Designing an antibody Fv against a bacterial YbaB/EbfC family protein

The antibody covers a surface of a bacterial YbaB/EbfC family DNA-binding protein formed mainly by two helices and the C-terminal tail, where hydrophobic side chains lie among polar and charged ones. All structures and binding effects described here come from computation rather than measurement.

Target sequence: MAGIFDTLKQLSELRKQAAQFQKLLLNKIVEVSSPGNEIKIKVNGKMEILNLEFSPEVLKPEKKEYLERLFIKTWANAQKEVEKLIRKEIKMQLPNIPF

Starting antibody: VH: EVQLVQSGAEVKKPGASVKVSCKASGYTFTDYWMHWVRQAPGQGLEWIGGIYPKNGRTFYRRKFQGRVTMTADTSTSTVYMELSSLRSEDTAVYYCARTDEDSIFAFGYWGQGTLVTVSS VL: DVQVTQSPSSLSASVGDRVTITCRSSQSLLGVPPFLLLSWYLHKPGKAPQLLIYEASSLESGVPDRFSGSGSGTDFTLTISSLQPEDFATYYCQQYDLGTSTFGQGTKVEIK

Co-folded model of the target and the binder:
Amino acid sequence: MAGIFDTLKQLSELRKQAAQFQKLLLNKIVEVSSPGNEIKIKVNGKMEILNLEFSPEVLKPEKKEYLERLFIKTWANAQKEVEKLIRKEIKMQLPNIPF
Amino acid sequence: EVQLVQSGAEVKKPGASVKVSCKASGYTFTDYWMHWVRQAPGQGLEWIGGIYPKNGRTFYRRKFQGRVTMTADTSTSTVYMELSSLRSEDTAVYYCARTDEDSIFAFGYWGQGTLVTVSS
Amino acid sequence: DVQVTQSPSSLSASVGDRVTITCRSSQSLLGVPPFLLLSWYLHKPGKAPQLLIYEASSLESGVPDRFSGSGSGTDFTLTISSLQPEDFATYYCQQYDLGTSTFGQGTKVEIK
Repeated sequence: MAGIFDTLKQLSELRKQAAQFQKLLLNKIVEVSSPGNEIKIKVNGKMEILNLEFSPEVLKPEKKEYLERLFIKTWANAQKEVEKLIRKEIKMQLPNIPF
Repeated sequence: EVQLVQSGAEVKKPGASVKVSCKASGYTFTDYWMHWVRQAPGQGLEWIGGIYPKNGRTFYRRKFQGRVTMTADTSTSTVYMELSSLRSEDTAVYYCARTDEDSIFAFGYWGQGTLVTVSS
Repeated sequence: DVQVTQSPSSLSASVGDRVTITCRSSQSLLGVPPFLLLSWYLHKPGKAPQLLIYEASSLESGVPDRFSGSGSGTDFTLTISSLQPEDFATYYCQQYDLGTSTFGQGTKVEIK
């Protein structure tokens, strides 16, 4: 009986800490631009795109393949920046992060 | 280089307790979670739980809750795992494992293992 | 608890073969986006497990690049591009889910 009660308490604490960490990540924001500012991506620490801007110069039909490749590259860079931010937060929260 | 050195093999009777030690060196002992993983004969790996030595915080797999206790001694850089009310199915090699530098959810360094035999 | 199932349970292969092992979890839990909290280990009898891949696709330092990991959601794959004599071992995936680590049942890779 004591083991079951301790398990439920441990799970409750883990869920609370995970929720608090997820909430922290929502407030961490990264903005990444492609060269020449043709694409701008604003993204939070949960990898949610908050804003996406394209310059008019890349919104031409003949630029379709260029825009697709540029977005893939710009998004990859944004993901890398968010990963750096999250790893920094994990190090700061290490004693509190549920395992 | 990171090293984890465990205590020697143990033979126990059902209902007894065992305490396995894991001495760490080559890194800042209090900065990393230490975990325990076991392998019973013919079985796969099974995670038991972990401890954060700086503050003694522990998490145990539900199956072991109430039977396992993990402690850390920062003065000797040693983690202990004690398993009580032993049964024959607790016969296994027990490993300590430290989390990886790049991911705290992966086990980058492992002790040599400690065979615990529970026999009637 | 998340259930983790590997396939195949065992396989036979020759040196130089391409080997593929899969790991499927009962639910898609990332825990900490964007990190895919799945790792791969090599384990030989009488030796400690060795971390090969962390976060689904990241190669651990000192591990040969013939090992690679991929996957997302519930389905993950470990690939050995050209099997070497030292690669005959049992392989385990490991998933983290909210304070709990869970290993797959293992895949034994045997010499043909």

Antibody residues are marked HC (heavy chain) or LC (light chain), and unmarked residues belong to the target. Numbering is sequential along each chain. Each candidate is made from, and compared with, the best design so far, called the parent.

What does HC Arg57Lys do in CDR-H2? Result: Predicted binding is about the same, and the parent stays. Arginine hydrogen-bonds to Gln17 and the backbone of Asn96. Lysine keeps only the Gln17 bond, suggesting that the other is dispensable here.

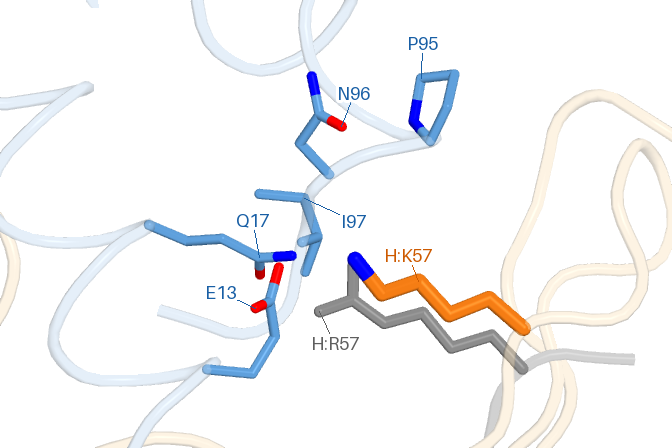
HC Arg57Lys near Gln17 and Asn96, with the old side chain gray, the new one orange and target residues blue. Here and below, any dashes link polar atoms that lie close in one sampled model; only those that persist from model to model count as bonds in the text.

How does LC Phe35His/Leu98Ile fare? Result: Predicted binding is much stronger, and this candidate becomes the parent. In CDR-L1, phenylalanine lies against Glu83, Ile86, Arg87 and Ile90, whereas histidine hydrogen-bonds to Glu83, giving that acid a polar partner. In CDR-L3, leucine meets only Leu14, while isoleucine, branched nearer the backbone, also reaches Gln17, Ala18, Ile97 and Pro98, bridging helix and tail. Other contacts shift too, including a new backbone hydrogen bond from LC Leu29 to Gln22. Either replacement, or both, could supply the gain.

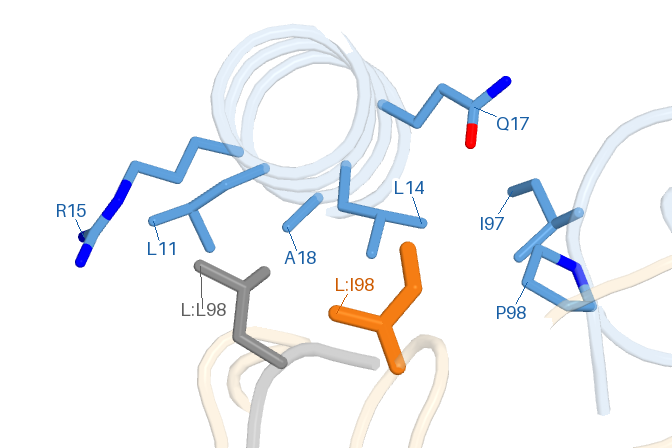
LC Leu98Ile among Leu14, Gln17, Ala18, Ile97 and Pro98.

What follows from LC Pro33Arg in CDR-L1? Result: It is predicted to impair binding greatly and is dropped. Proline only grazes Ile86, and arginine only grazes Met47 and Gln79. These faint contacts explain little, but proline's rigid ring may help shape the loop.

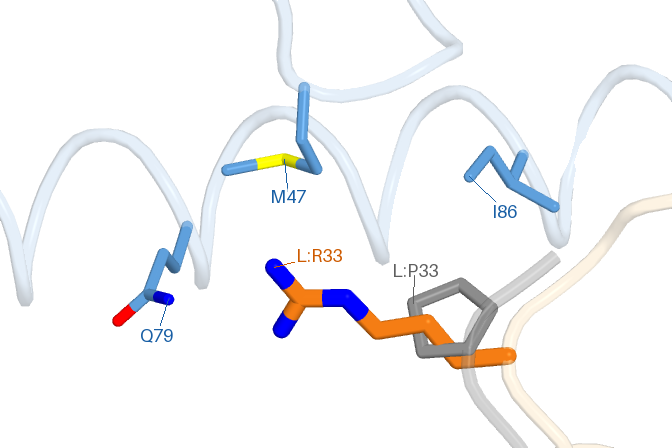
LC Pro33Arg with Met47, Gln79 and Ile86.

What about LC Pro33Phe/Glu55Asp? Result: Predicted affinity is much lower, so the parent stays. Phenylalanine rests against Met47, Val82, Glu83 and Ile86, far more surface than proline touches, and the shorter acid in CDR-L2 keeps the salt bridge to Arg87. However, LC Val32 and LC Leu36 lose Ile86. A disturbed CDR-L1 would fit both proline replacements, although the aspartate may share the blame.

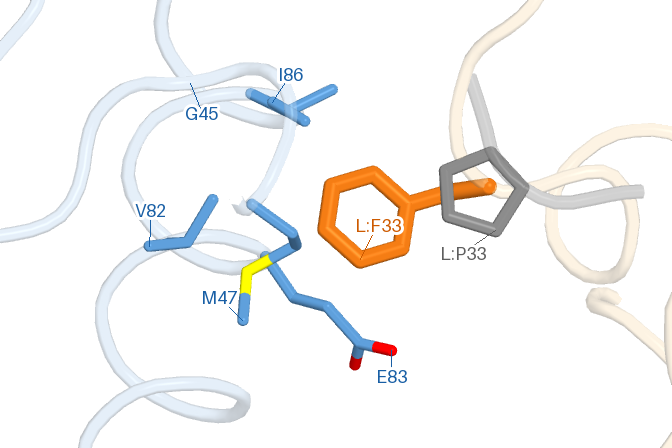
LC Pro33Phe with Met47, Val82, Glu83 and Ile86.

How does the complex respond to HC Asp102Gln/LC Glu55Tyr? Result: The pair is predicted to destabilize it and is not kept. Glutamine loses the aspartate's faint contact with Arg87 from CDR-H3, and tyrosine lies against Arg87 where glutamate forms a salt bridge. Removing two acids beside this positive charge is a plausible cause.

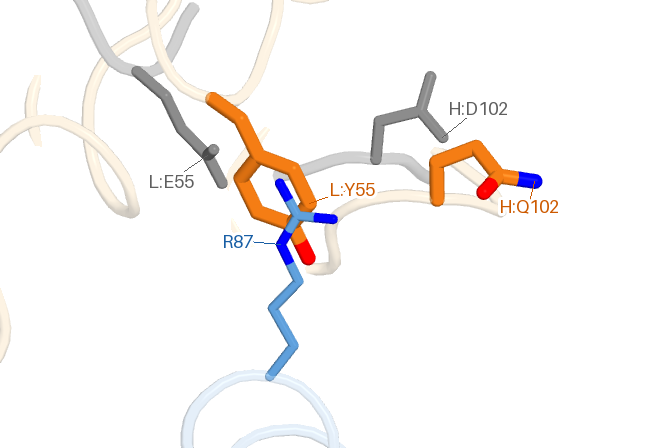
HC Asp102Gln/LC Glu55Tyr around Arg87.

What happens with HC Arg57Lys/LC Tyr96Arg? Result: The pair is predicted to improve binding and is carried forward. Lysine keeps the hydrogen bond to the Asn96 backbone but loses the packing there. In CDR-L3, tyrosine bonds to the Pro98 backbone and rests on Phe99, while the new arginine only brushes Phe99. Meanwhile, LC Gly99 gains a backbone-to-backbone hydrogen bond with Pro98. Since the lysine alone is neutral in an earlier parent, the arginine may be helping CDR-L3 settle against the tail, though it is not tested alone.

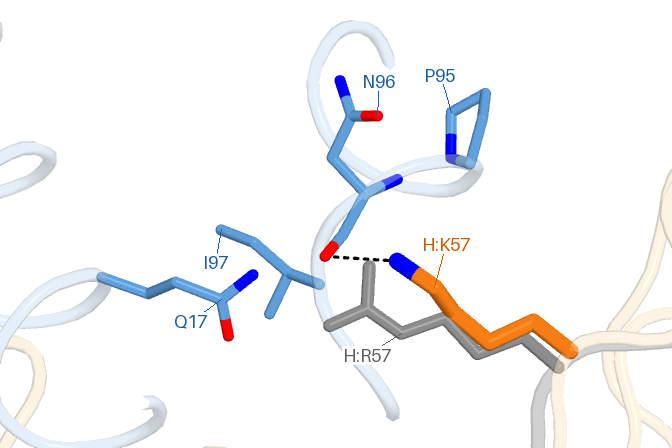
HC Arg57Lys beside Gln17, Pro95, Asn96 and Ile97.

What is the effect of HC Trp33Asn/LC Leu37Phe? Result: Predicted affinity is essentially unchanged, and the parent stays. In CDR-H1, tryptophan bonds to the Leu94 backbone and covers Pro98 and Phe99, while asparagine just bonds to the Phe99 backbone. In CDR-L1, phenylalanine reaches Ile90 and Phe99, where leucine has no steady contact. Losses and gains may cancel.

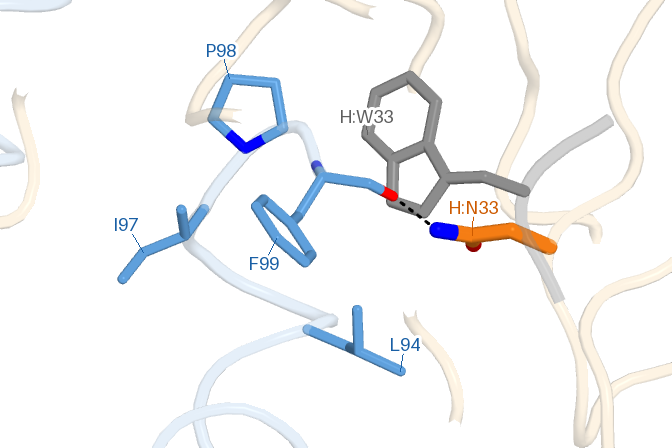
HC Trp33Asn with Leu94, Ile97, Pro98 and Phe99.

Does HC His35Ala/Phe59Leu change anything? Result: It is predicted to be harmless, but offers no gain and is not kept. Alanine loses the CDR-H1 histidine's bond to the Phe99 backbone. In CDR-H2, leucine covers Gln10, Leu14 and Pro98 as phenylalanine does, so an aromatic ring seems unnecessary there.

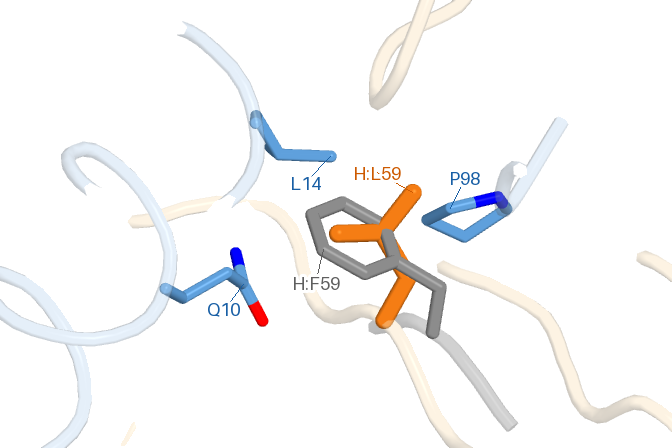
HC Phe59Leu with Gln10, Leu14 and Pro98.

How does HC Lys57Thr/LC Gly31Glu compare? Result: Predicted binding is similar, and the parent stays. Threonine gives up the bond to the Asn96 backbone. In CDR-L1, glycine skims Gln22 and Lys46, while glutamate leans on the first and forms a salt bridge with the second. The bridge may merely offset the lost bond, or both may matter little.

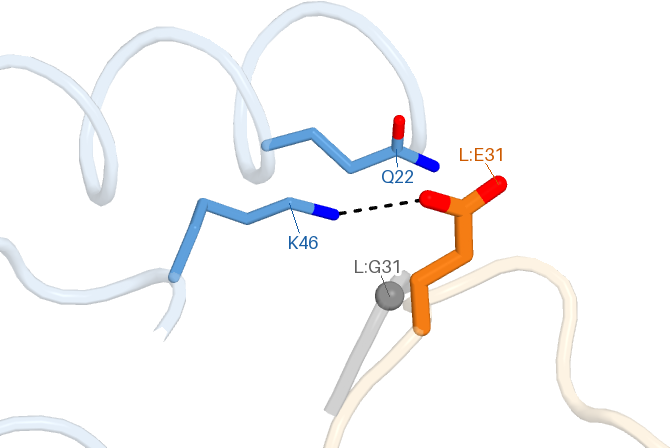
LC Gly31Glu with Gln22 and Lys46.

What comes of LC Arg96Tyr/Ile98Leu, which restores two starting residues? Result: Predicted binding is much weaker, and the candidate is dropped. Tyrosine sits more fully on Phe99 than arginine does, but leucine holds only Leu14, losing Gln17, Ala18, Ile97 and Pro98. The bonds from LC Gly99 to Pro98 and HC Trp33 to Leu94 also vanish. This supports the parent's CDR-L3 pair without separating their contributions.

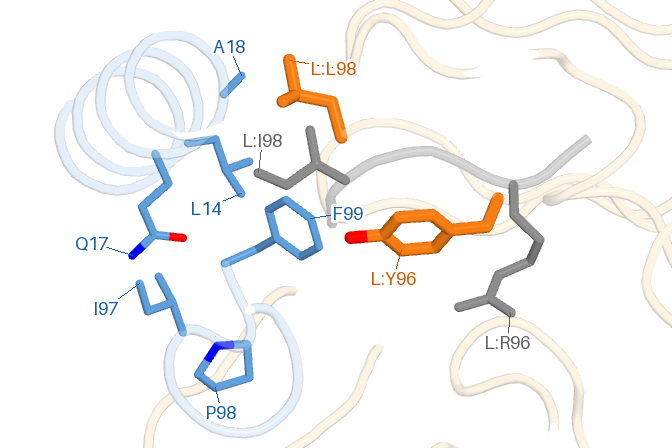
LC Arg96Tyr/Ile98Leu with Leu14, Gln17, Ala18 and Ile97 to Phe99.

What does LC Asp97Met do in the same loop? Result: It is predicted to be harmful and is not kept. Aspartate lightly touches Pro98 and Phe99, and methionine makes no lasting contact. So small a change hardly explains the outcome, which may reflect loop shape or charge.

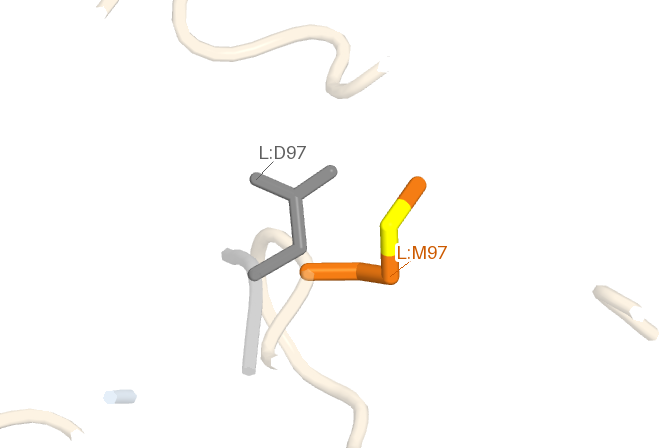
Close-up of LC Asp97Met, with no target residue near enough to be drawn.

Where does LC Leu30Met/Glu55Asp lead? Result: Predicted affinity is lower, and the parent stays. Methionine in CDR-L1 meets Phe21 and Phe99 as leucine does, and aspartate still pairs with Arg87. The contacts give no explanation, though the shorter acid may form a less favorable salt bridge.

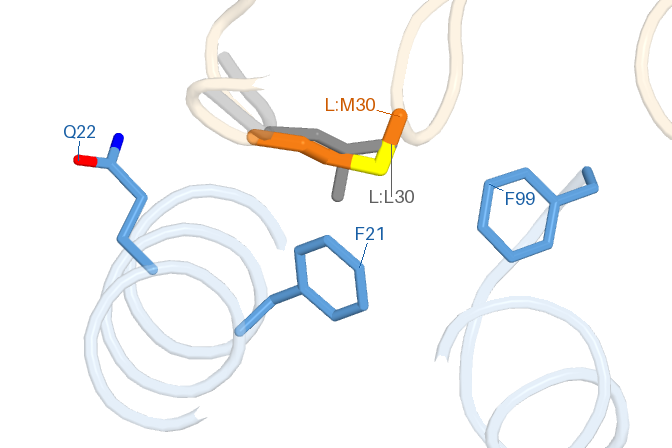
LC Leu30Met with Phe21, Gln22 and Phe99.

How does HC Asn55Arg/LC Gly99Ala perform? Result: Predicted binding is about level, so neither replacement is kept. In CDR-H2, arginine trades asparagine's bond to the Pro95 backbone for glancing contacts with Pro95 and Asn96. Alanine preserves glycine's backbone bond to Pro98 and adds packing against Leu14 and Pro98, perhaps compensating.

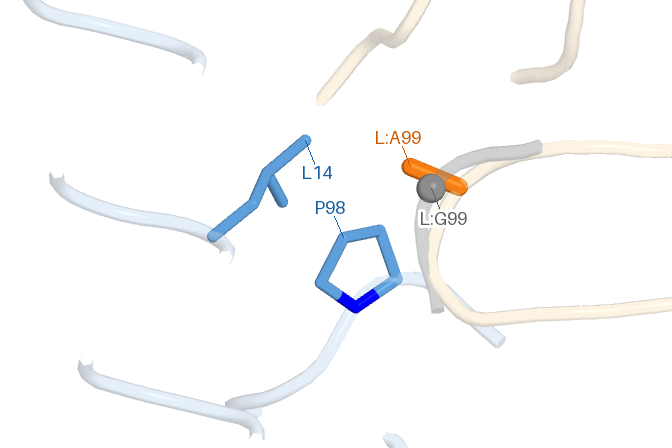
LC Gly99Ala with Leu14 and Pro98.

What about HC Asp31Ile/LC Leu30Met? Result: The pair is predicted to be harmless, and the parent stays. Isoleucine in CDR-H1 loses the aspartate's slight contact with Leu94, and methionine again preserves the contacts with Phe21 and Phe99. Its tolerance here points to LC Glu55Asp as the likelier liability in their earlier pairing.

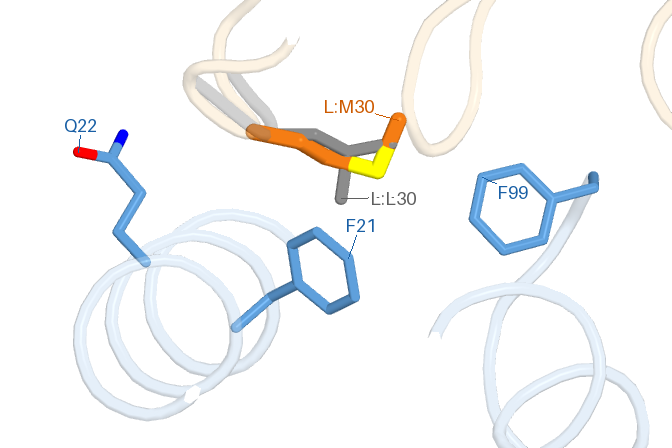
LC Leu30Met beside Phe21, Gln22 and Phe99.

What does HC Trp33Lys do? Result: It is predicted to stabilize the complex and is kept. Lysine gives up tryptophan's packing against Pro98 and Phe99, but lies along Leu94, retains the bond to its backbone and adds bonds to the backbones of Ile97 and Phe99. A flexible side chain ending in a positive charge probably suits the tail's backbone oxygens, reaching more of them than tryptophan or asparagine. HC Phe59 and LC Leu37 now meet Phe99, while HC Phe59 and LC Ile98 lose Leu14.

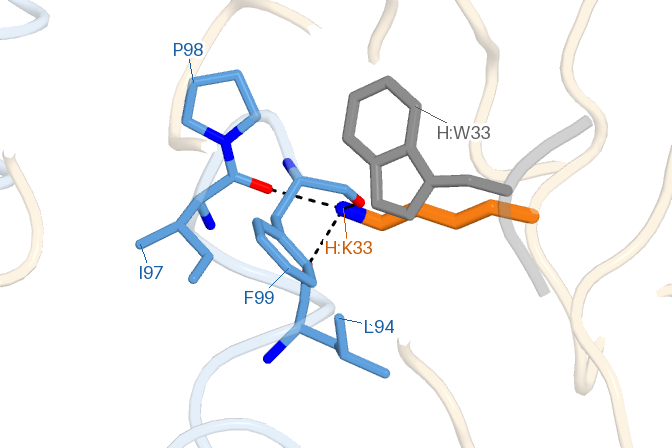
HC Trp33Lys with Leu94, Ile97, Pro98 and Phe99.

This candidate is the best overall. It carries HC Trp33Lys/Arg57Lys and LC Phe35His/Tyr96Arg/Leu98Ile. Its predicted binding is much stronger than the starting antibody's, and its interface is modelled with confidence.

Final antibody: VH: EVQLVQSGAEVKKPGASVKVSCKASGYTFTDYKMHWVRQAPGQGLEWIGGIYPKNGKTFYRRKFQGRVTMTADTSTSTVYMELSSLRSEDTAVYYCARTDEDSIFAFGYWGQGTLVTVSS VL: DVQVTQSPSSLSASVGDRVTITCRSSQSLLGVPPHLLLSWYLHKPGKAPQLLIYEASSLESGVPDRFSGSGSGTDFTLTISSLQPEDFATYYCQQRDIGTSTFGQGTKVEIK

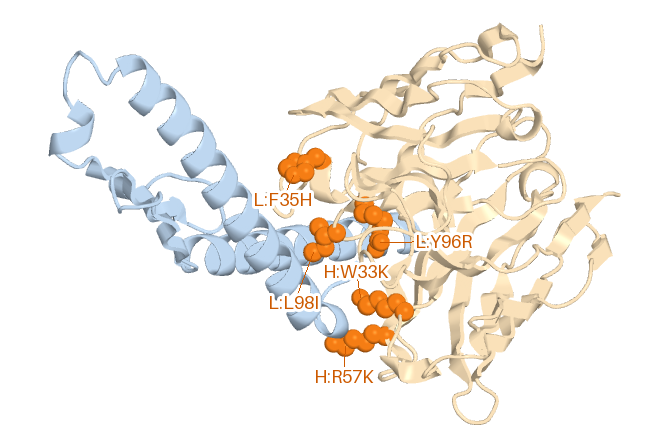
The whole final complex, with the target pale blue, the antibody pale orange and side chains that differ from the start as orange spheres.

The predictions favor a binder that holds the target's tail by both backbone and side chains. Lysine at HC 33, the only gain traced to a single replacement, bonds to that backbone, as does the backbone of LC 99. Hydrophobic residues at HC 59, LC 30 and LC 37 surround Phe99. In CDR-L3, arginine at LC 96 and isoleucine at LC 98 are favored as a pair, with the isoleucine linking the tail to Gln17 and Ala18.

Along the other helix, the predictions favor glutamate at LC 55 for Arg87 and nonpolar side chains against Ile86 and Ile90. Histidine at LC 35 partners Glu83, although its own contribution is not isolated. They argue against putting a large residue in place of LC Pro33, exchanging LC Asp97 for methionine and, less certainly, shortening or neutralizing LC Glu55. Extra packing or a new salt bridge does not by itself ensure higher predicted affinity.